Mutating a minibinder against a Bacteroidales recombinase

Our target is a recombinase from Bacteroidales, possibly just one domain of it: MWWNRQKKTSPTTPRGRKIARLDRIFSQYIRRRDCGFAYGFCISCGRVIYYNKCDAGHYINRRHMATRYDEMNVNAQCIQCNRFTEGNIQGYRLGLIEKVGEKNVEMLEIKRFNSCKLTDAELDILIDLFKKKLETLEKNQVFLQ

Our starting minibinder is: DEDFDFEDFFGSDPDYIKEVVEDFVNNPEIFESFVNIFKSQKMGKKRRKKVKKFIKKVKKKRQ

Predicted structure:
């Protein structure tokens, strides 16, 4: 059982709140990256989705820290696939192969086995990184109007 | 007859289909963003052809 090995950082601790903030910023970035100003495509079923009515779905489960914030591992996904069909993993793999190629998907599947323990400073760096990426995307969408 | 083409992209919710199409017709910036997402994202040949057909149909409705 995964919960018998190492406990997750609780969301009520300072570190847990920082991880929650990073998760929220990363999700916003992914949904804007994949849906632009309004509409994009679900990675796993191809349906048209609206940026604030979809999830940032993880191909490799988010419990694996090595891939939790890997931009290739996380894509906009409709609520039906992510929450009601257990991520539609078969459709996700096919959609991801189309997007990034099978070789990159295979490398991602291996990457989840890497040890990854992010320091507080590394979490701060990631928060700043994805805030800046999100800001850049939002600027570009305004100019595209 | 065009409703059959839309089920792959919107599911079985006819209200969502109408909402999205009206957004595209009435808001050039929303439609242009969608076209740019389509152009920038790699997808399989079958899906790409279907999306191209959908974009053409929206362009005709805007005329």
């Amino acid at each position: 059982m995964w919960w018998n090995r190492q406990k997750k950082t609780s969301p009520t601790t300072p570190r847990g709140r920082k991880i929650a903030r990073l998760d929220r910023i990363f999700s916003q970035y992914i949904r804007r990256r994949d849906c632009g100003f309004a509409y994009g495509f679900c990675i796993s079923c191809g349906r048209v989705i609206y940026y604030n009515k979809c999830d940032a779905g993880h191909y490799i489960n988010r419990r694996h820290m090595a891939t939790r914030y890997d931009e290739m591992n996380v894509n906009a996904q409709c609520i039906q696939c992510n929450r009601f069909t257990e991520g539609n993993i078969q459709g996700y793999r096919l959609g991801l192969i189309e997007k990034v190629g099978e070789k990159n998907v295979e490398m991602l599947e291996i990457k989840r086995f890497n040890s990854c323990k992010l320091t507080d400073a590394e979490l701060d760096i990631l928060i700043d990184l994805f805030k800046k990426k999100l800001e850049t995307l939002e600027k570009n969408q305004v100019f595209l109007q | 007859d065009e409703d059959f083409d839309f089920e792959d992209f919107f599911g079985s919710d006819p209200d969502y289909i109408k909402e999205v199409v009206e957004d595209f017709v009435n808001n050039p910036e929303i439609f242009e963003s969608f076209v740019n997402i389509f152009k920038s994202q790699k997808m399989g040949k079958k899906r790409r052809k279907k999306v191209k057909k959908f974009i053409k149909k929206v362009k005709k409705k805007r005329q």

Every structure and binding effect here is computed, and none has been measured.

We begin with F10->Y/M43->R, which, modelled with the target, seems a far weaker binder than the starting design, our baseline. Binder F10 and M43 originally rest against target V48 and F41, respectively, but the mutant cannot be placed reliably. Adding a hydroxyl and a charge may suit those greasy contacts poorly.

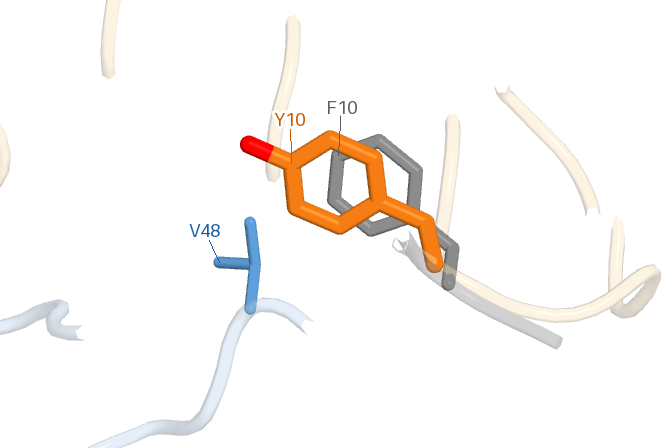
F10->Y is overlaid on the baseline pose by target V48, with the old side chain gray, the new one orange and the target blue. Only one of the repeated predictions is pictured each time, with dashes for its possible hydrogen bonds; a bond that most other predictions lack is treated as absent in the text.

From what the model says, G44->S/R47->V likely diminishes binding greatly, leaving no trustworthy pose. In the baseline, the binder's G44 backbone hydrogen-bonds to target E98, while its R47 forms a salt bridge with that glutamate and lies against target G46. Valine has neither arginine's reach nor its charge, which may be the trouble.

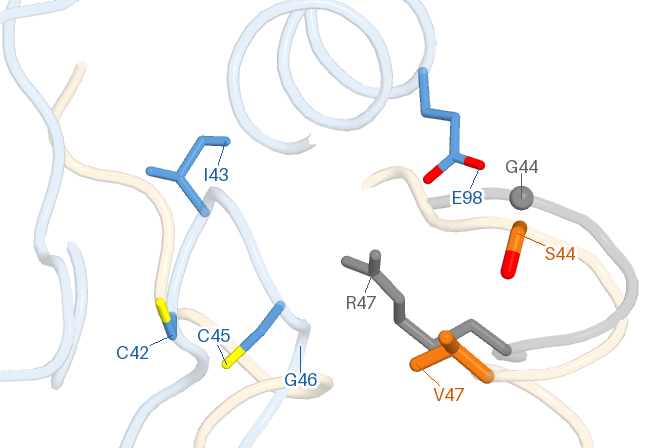
G44->S/R47->V is overlaid near target C45, G46 and E98.

Next is S33->N/G44->S: by prediction, probably a better binder. Binder S33 hydrogen-bonds to the backbone of target F37, and asparagine's longer amide keeps that bond, adds one to the backbone of target C35 and touches target G36. Binder S44 retains the backbone bond to target E98, hinting that losing arginine was the previous mutant's problem. Both mutations enter the baseline.

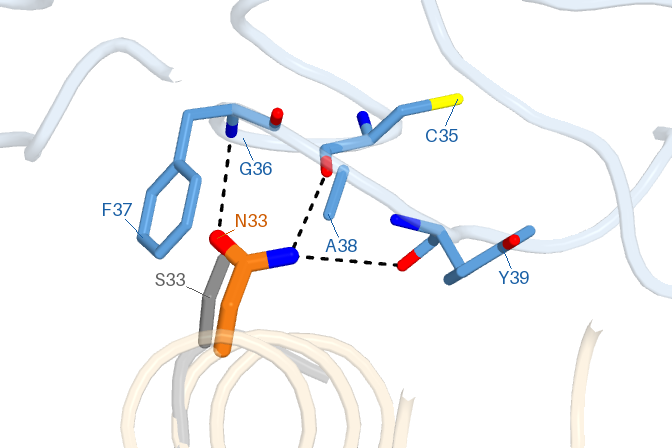
S33->N is shown with target C35, G36 and F37.

Once Y16->F/I37->V is made, the binder is expected to grip more tightly than the baseline. Without its hydroxyl, binder residue 16 trades a hydrogen bond to the backbone of target V48 for packing against target Y39, V48 and I49. The smaller binder V37 keeps target C35 and F41 but lets go of D34. Better nonpolar packing plausibly outweighs these losses and that of binder S44's hydrogen bond. We carry both mutations forward.

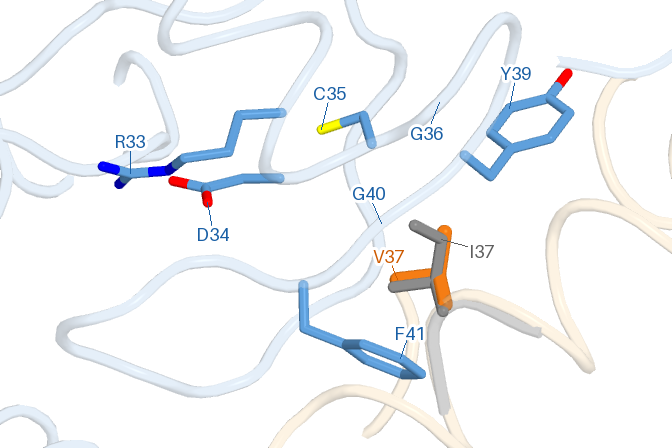
I37->V is shown with target D34, C35 and F41.

The E19->A/K42->P mutant, modelled in the complex, seems no different as a binder. Binder residue 19 only grazes the target before and after, and proline at 42 turns a glancing contact with target K99 into packing, to little apparent effect. The baseline stands.

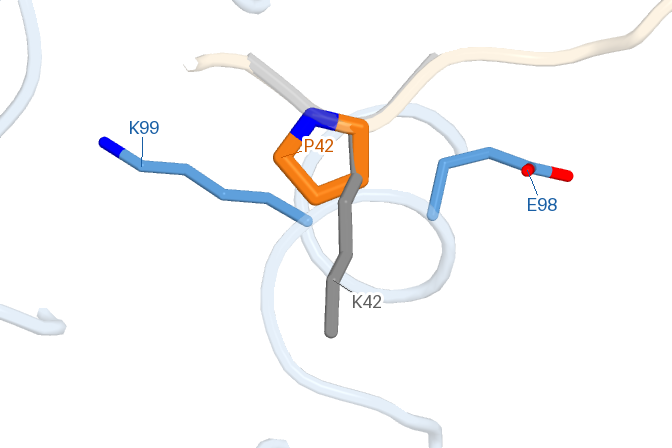
K42->P appears beside target E98 and K99.

The model suggests that K42->M/S44->D diminishes binding. Both positions still only brush the target, while binder F9 loses its packing with target V48, and binder F16 with target I49. Removing a positive charge and adding a negative one near target E98 could be unfavorable.

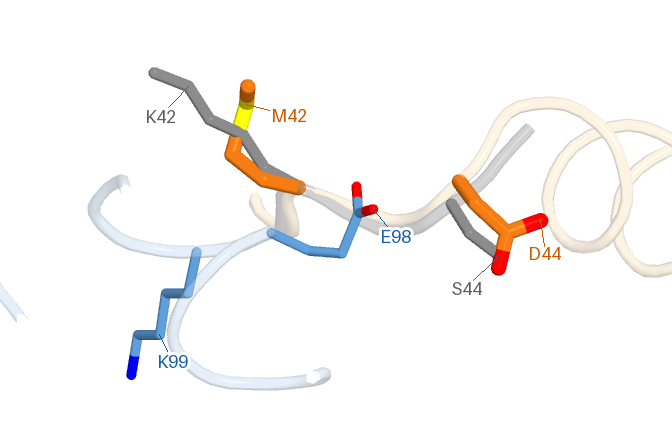
K42->M/S44->D appears with target E98 and K99.

Now V37->I/V51->T: probably a worse binder, as computed. Both positions still meet target F41, but binder N33 loses its bond to the backbone of target C35. Perhaps the larger isoleucine nudges that asparagine, one helical turn away, though this pair cannot separate the two mutations.

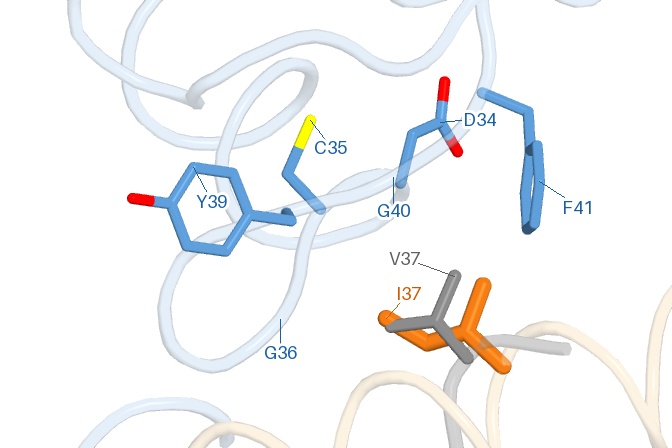
V37->I is drawn with target C35, G36 and F41.

With N33->M/V37->F in place, the predicted grip is far looser, and no convincing pose emerges. Methionine cannot reproduce binder N33's two hydrogen bonds, and phenylalanine may be too bulky where valine fits against target C35 and F41.

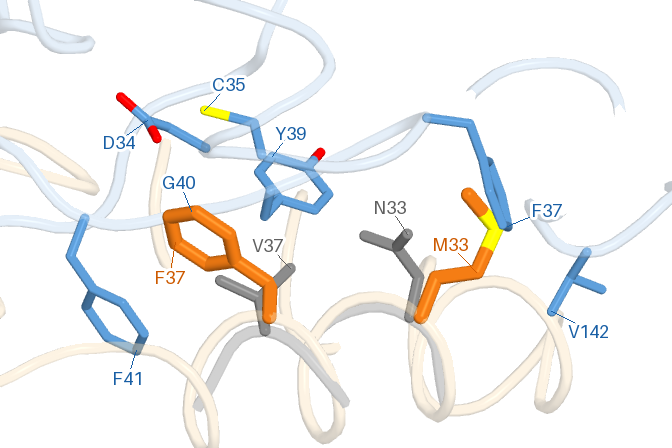
N33->M/V37->F is overlaid near target C35, F37 and F41.

The modelled E7->W/I30->F mutant is seemingly a much weaker binder, with no dependable placement. In the baseline, binder E7 hardly reaches target R47, while binder I30 sits against target Y39. A ring at 30 may crowd that contact, but the tryptophan could also contribute.

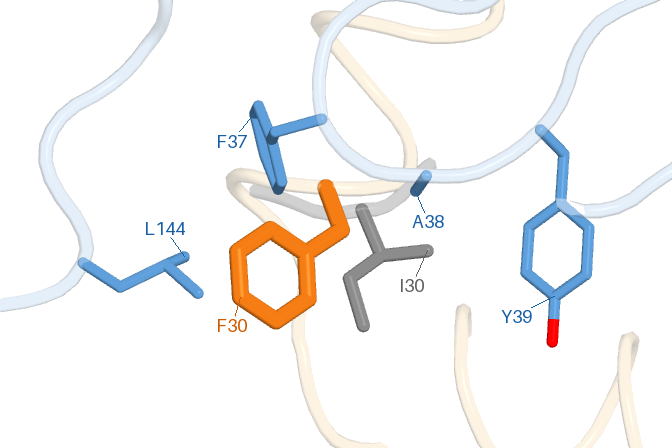
I30->F is overlaid beside target F37, A38 and Y39.

According to the model, D23->V/R47->Q likely weakens binding sharply, and the pose becomes uncertain. Binder D23 normally hydrogen-bonds to target Y39, which a valine side chain cannot do. Binder R47 bonds to the backbone of target G46, which the shorter, neutral glutamine may struggle to reach.

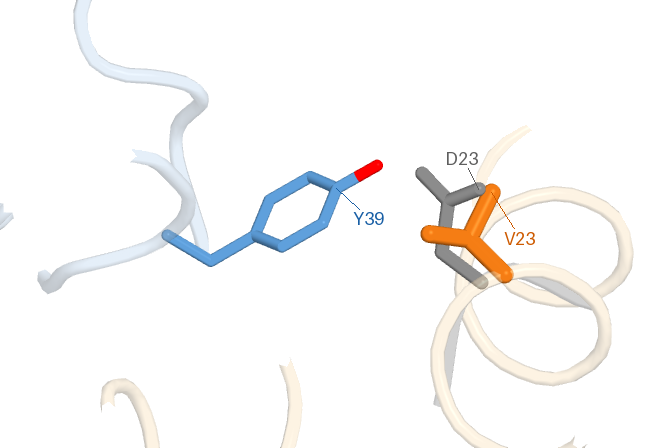
D23->V is overlaid beside target Y39.

For F38->I/S44->Y, the prediction reads: probably a far worse binder. Both new side chains contact target F41, but binder M43 leaves that ring for target I43 and E98, and binder F9 and F16 lose packing on target V48 and I49. The tyrosine may be displacing a useful neighbor, so new contacts need not mean a better fit.

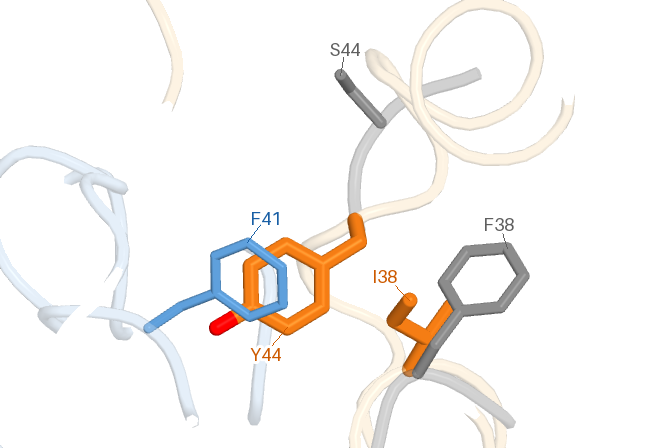
F38->I/S44->Y is shown at target F41, with the old binder laid onto the new pose.

After E29->Y/F34->W, the binder is expected to hold on about as tightly as before. Binder W34 meets the same target Y39, F41 and V48 as the phenylalanine, while residue 29 exchanges target F37, V142 and L144 for Q145. Packing gained elsewhere may offset losses that include binder N33's bond to target C35. We keep the baseline.

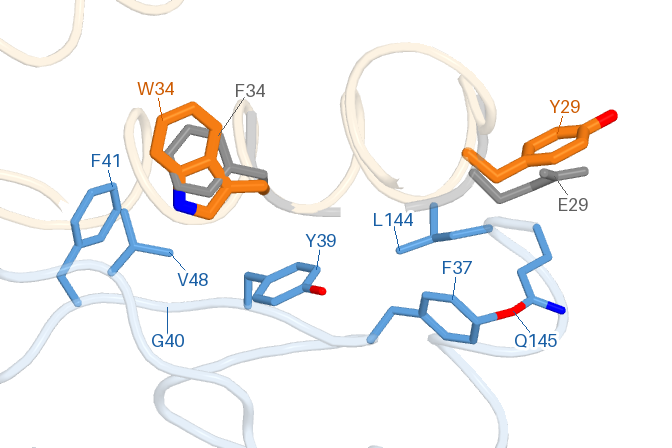
E29->Y/F34->W appears with target Y39, F41, V48 and Q145.

Modelled against the target, Q41->K/K42->E seems a weaker binder. Binder residue 41 loses its faint contact with target D34 and F41, and residue 42 still skims target E98 and K99. These contacts explain little, though repulsion between the glutamates is possible.

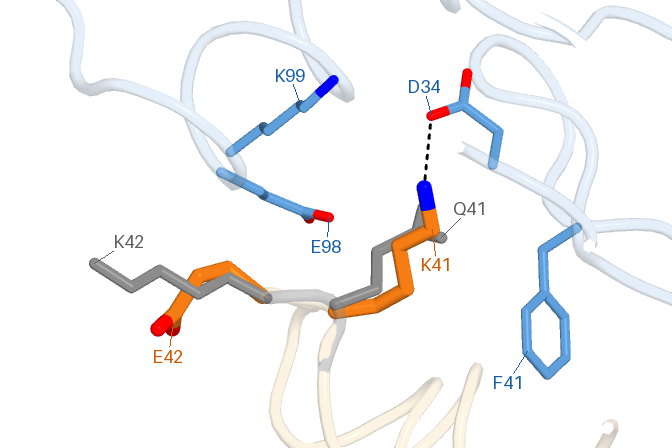
Q41->K/K42->E is drawn with target D34, F41, E98 and K99.

From what the model says, D23->W/Q41->W likely costs a great deal of binding, and no reliable complex forms. We again remove the aspartate that bonds to target Y39, this time putting large rings both there and in the binder loop near target D34.

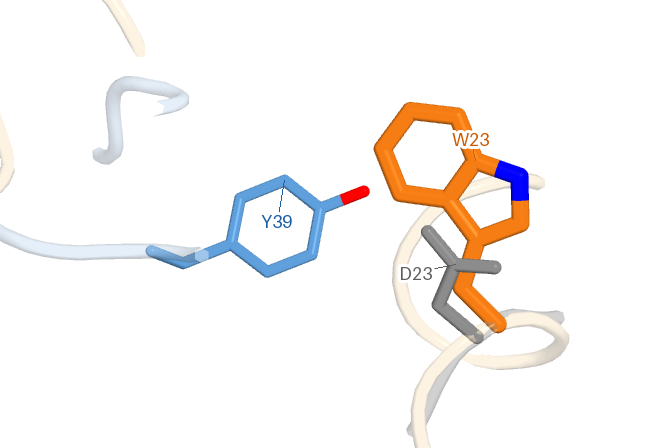
D23->W is overlaid next to target Y39.

Then G11->Y/N33->M: computed to be a much worse binder, with no settled pose. Methionine again removes the amide that bonds to the target backbone. Binder G11 scarcely contacts target R47, but its loop may need glycine's flexibility.

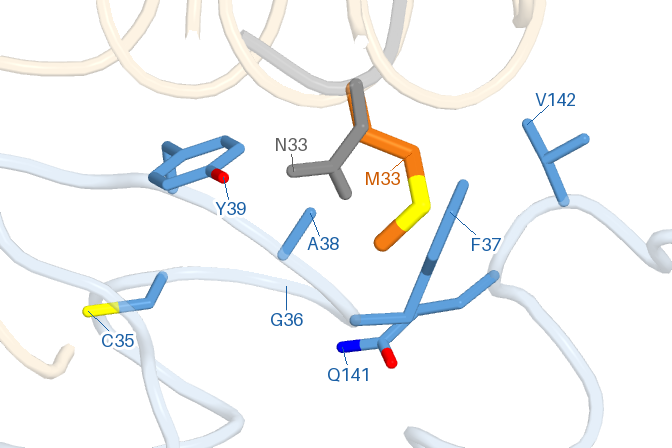
N33->M is overlaid near target C35, G36 and F37.

Once we make F16->I/F24->W, the grip is predicted to loosen greatly. Binder W24 keeps target Y39 and adds V48, but binder I16 makes no lasting contact where phenylalanine spanned target Y39, V48 and I49. The shorter, branched side chain apparently cannot cover that surface.

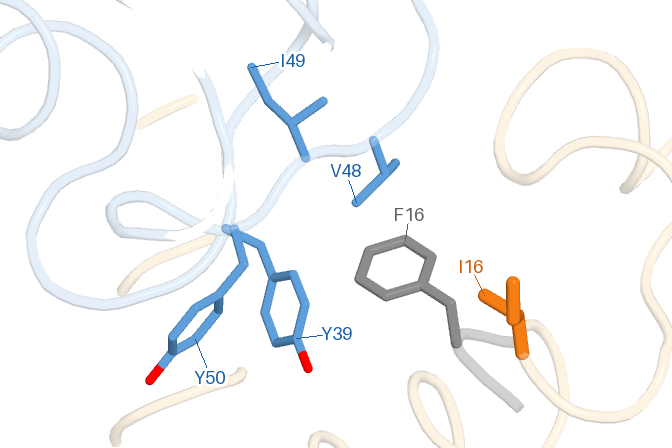
F16->I is shown with target Y39, V48 and I49.

The F24->L/M43->K mutant, as modelled, seems to bind much like the baseline, which we retain. Binder L24 draws back from target Y39, while binder K43 still lies against target F41, presumably using its hydrocarbon stem. A regained salt bridge between binder R47 and target E98 may help compensate.

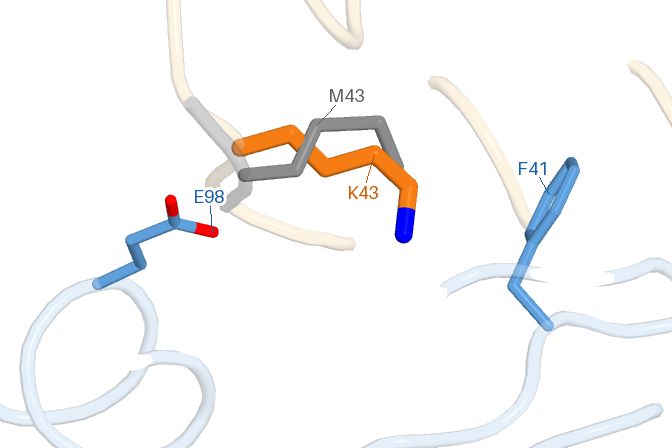
M43->K appears beside target F41 and E98.

The model indicates that N33->L/F38->V likely reduces binding severely, with no credible pose. Leucine is close to asparagine in size but cannot make its bonds to target C35 and F37, and valine offers target F41 much less surface than binder F38 does.

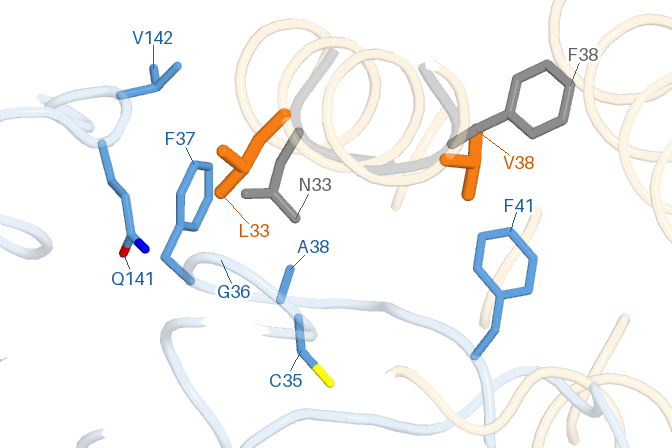
N33->L/F38->V is overlaid near target C35, F37 and F41.

Now V20->A/V51->T: by prediction, probably a better binder. Binder A20 still touches target Y39, and binder T51 still touches target F41. Elsewhere, binder E19 gains a salt bridge with target K53, and binder I30 regains target F37. Since T51 also appeared in a mutant that fared worse, we might suspect that the small alanine lets its helix settle closer, but neither mutation is tested alone. Both are kept.

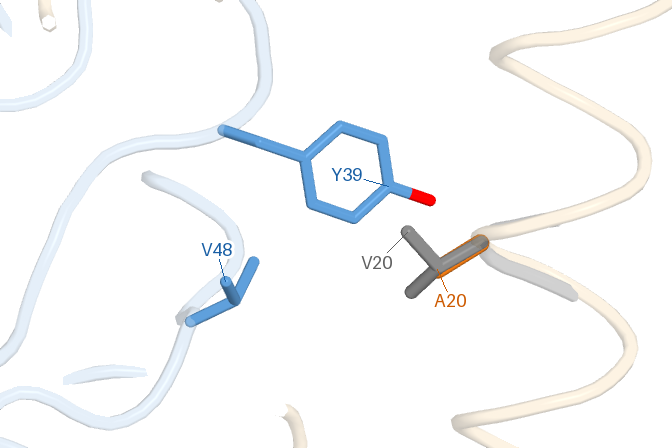
V20->A is shown with target Y39 and V48.

That gives us the best design overall, predicted to bind far better than the start: DEDFDFEDFFGSDPDFIKEAVEDFVNNPEIFENFVNVFKSQKMSKKRRKKTKKFIKKVKKKRQ

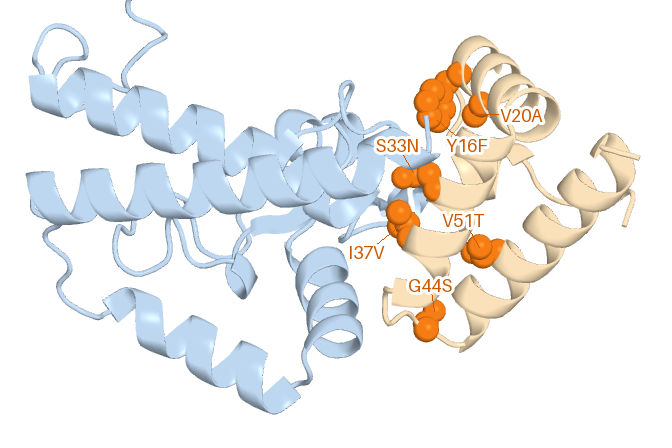
The whole final complex has the target pale blue, the binder pale orange and Y16->F/V20->A/S33->N/I37->V/G44->S/V51->T as orange spheres.

So what does this target want? The predictions favor nonpolar cover for its Y39, F41 and V48. On the binder, that means aromatic rings at 9, 10, 16, 34 and 38, with compact side chains among them: alanine at 20, isoleucine at 30 and valine at 37. They also favor well-placed polar partners: binder N33 for the backbone of target C35 and F37, binder D23 for target Y39, binder R47 for the backbone of target C45 and G46, and perhaps binder E19 for target K53. Binder F9 adds a backbone hydrogen bond to target V48.

Because the mutations come in pairs, the cautions are inferences. In the binder, the predictions argue against hydrophobic replacements at 23 and 33, shorter side chains at 47, losing the ring at 16 or 38, adding one at 30, 37 or 44, and putting acidic residues in the loop facing target E98.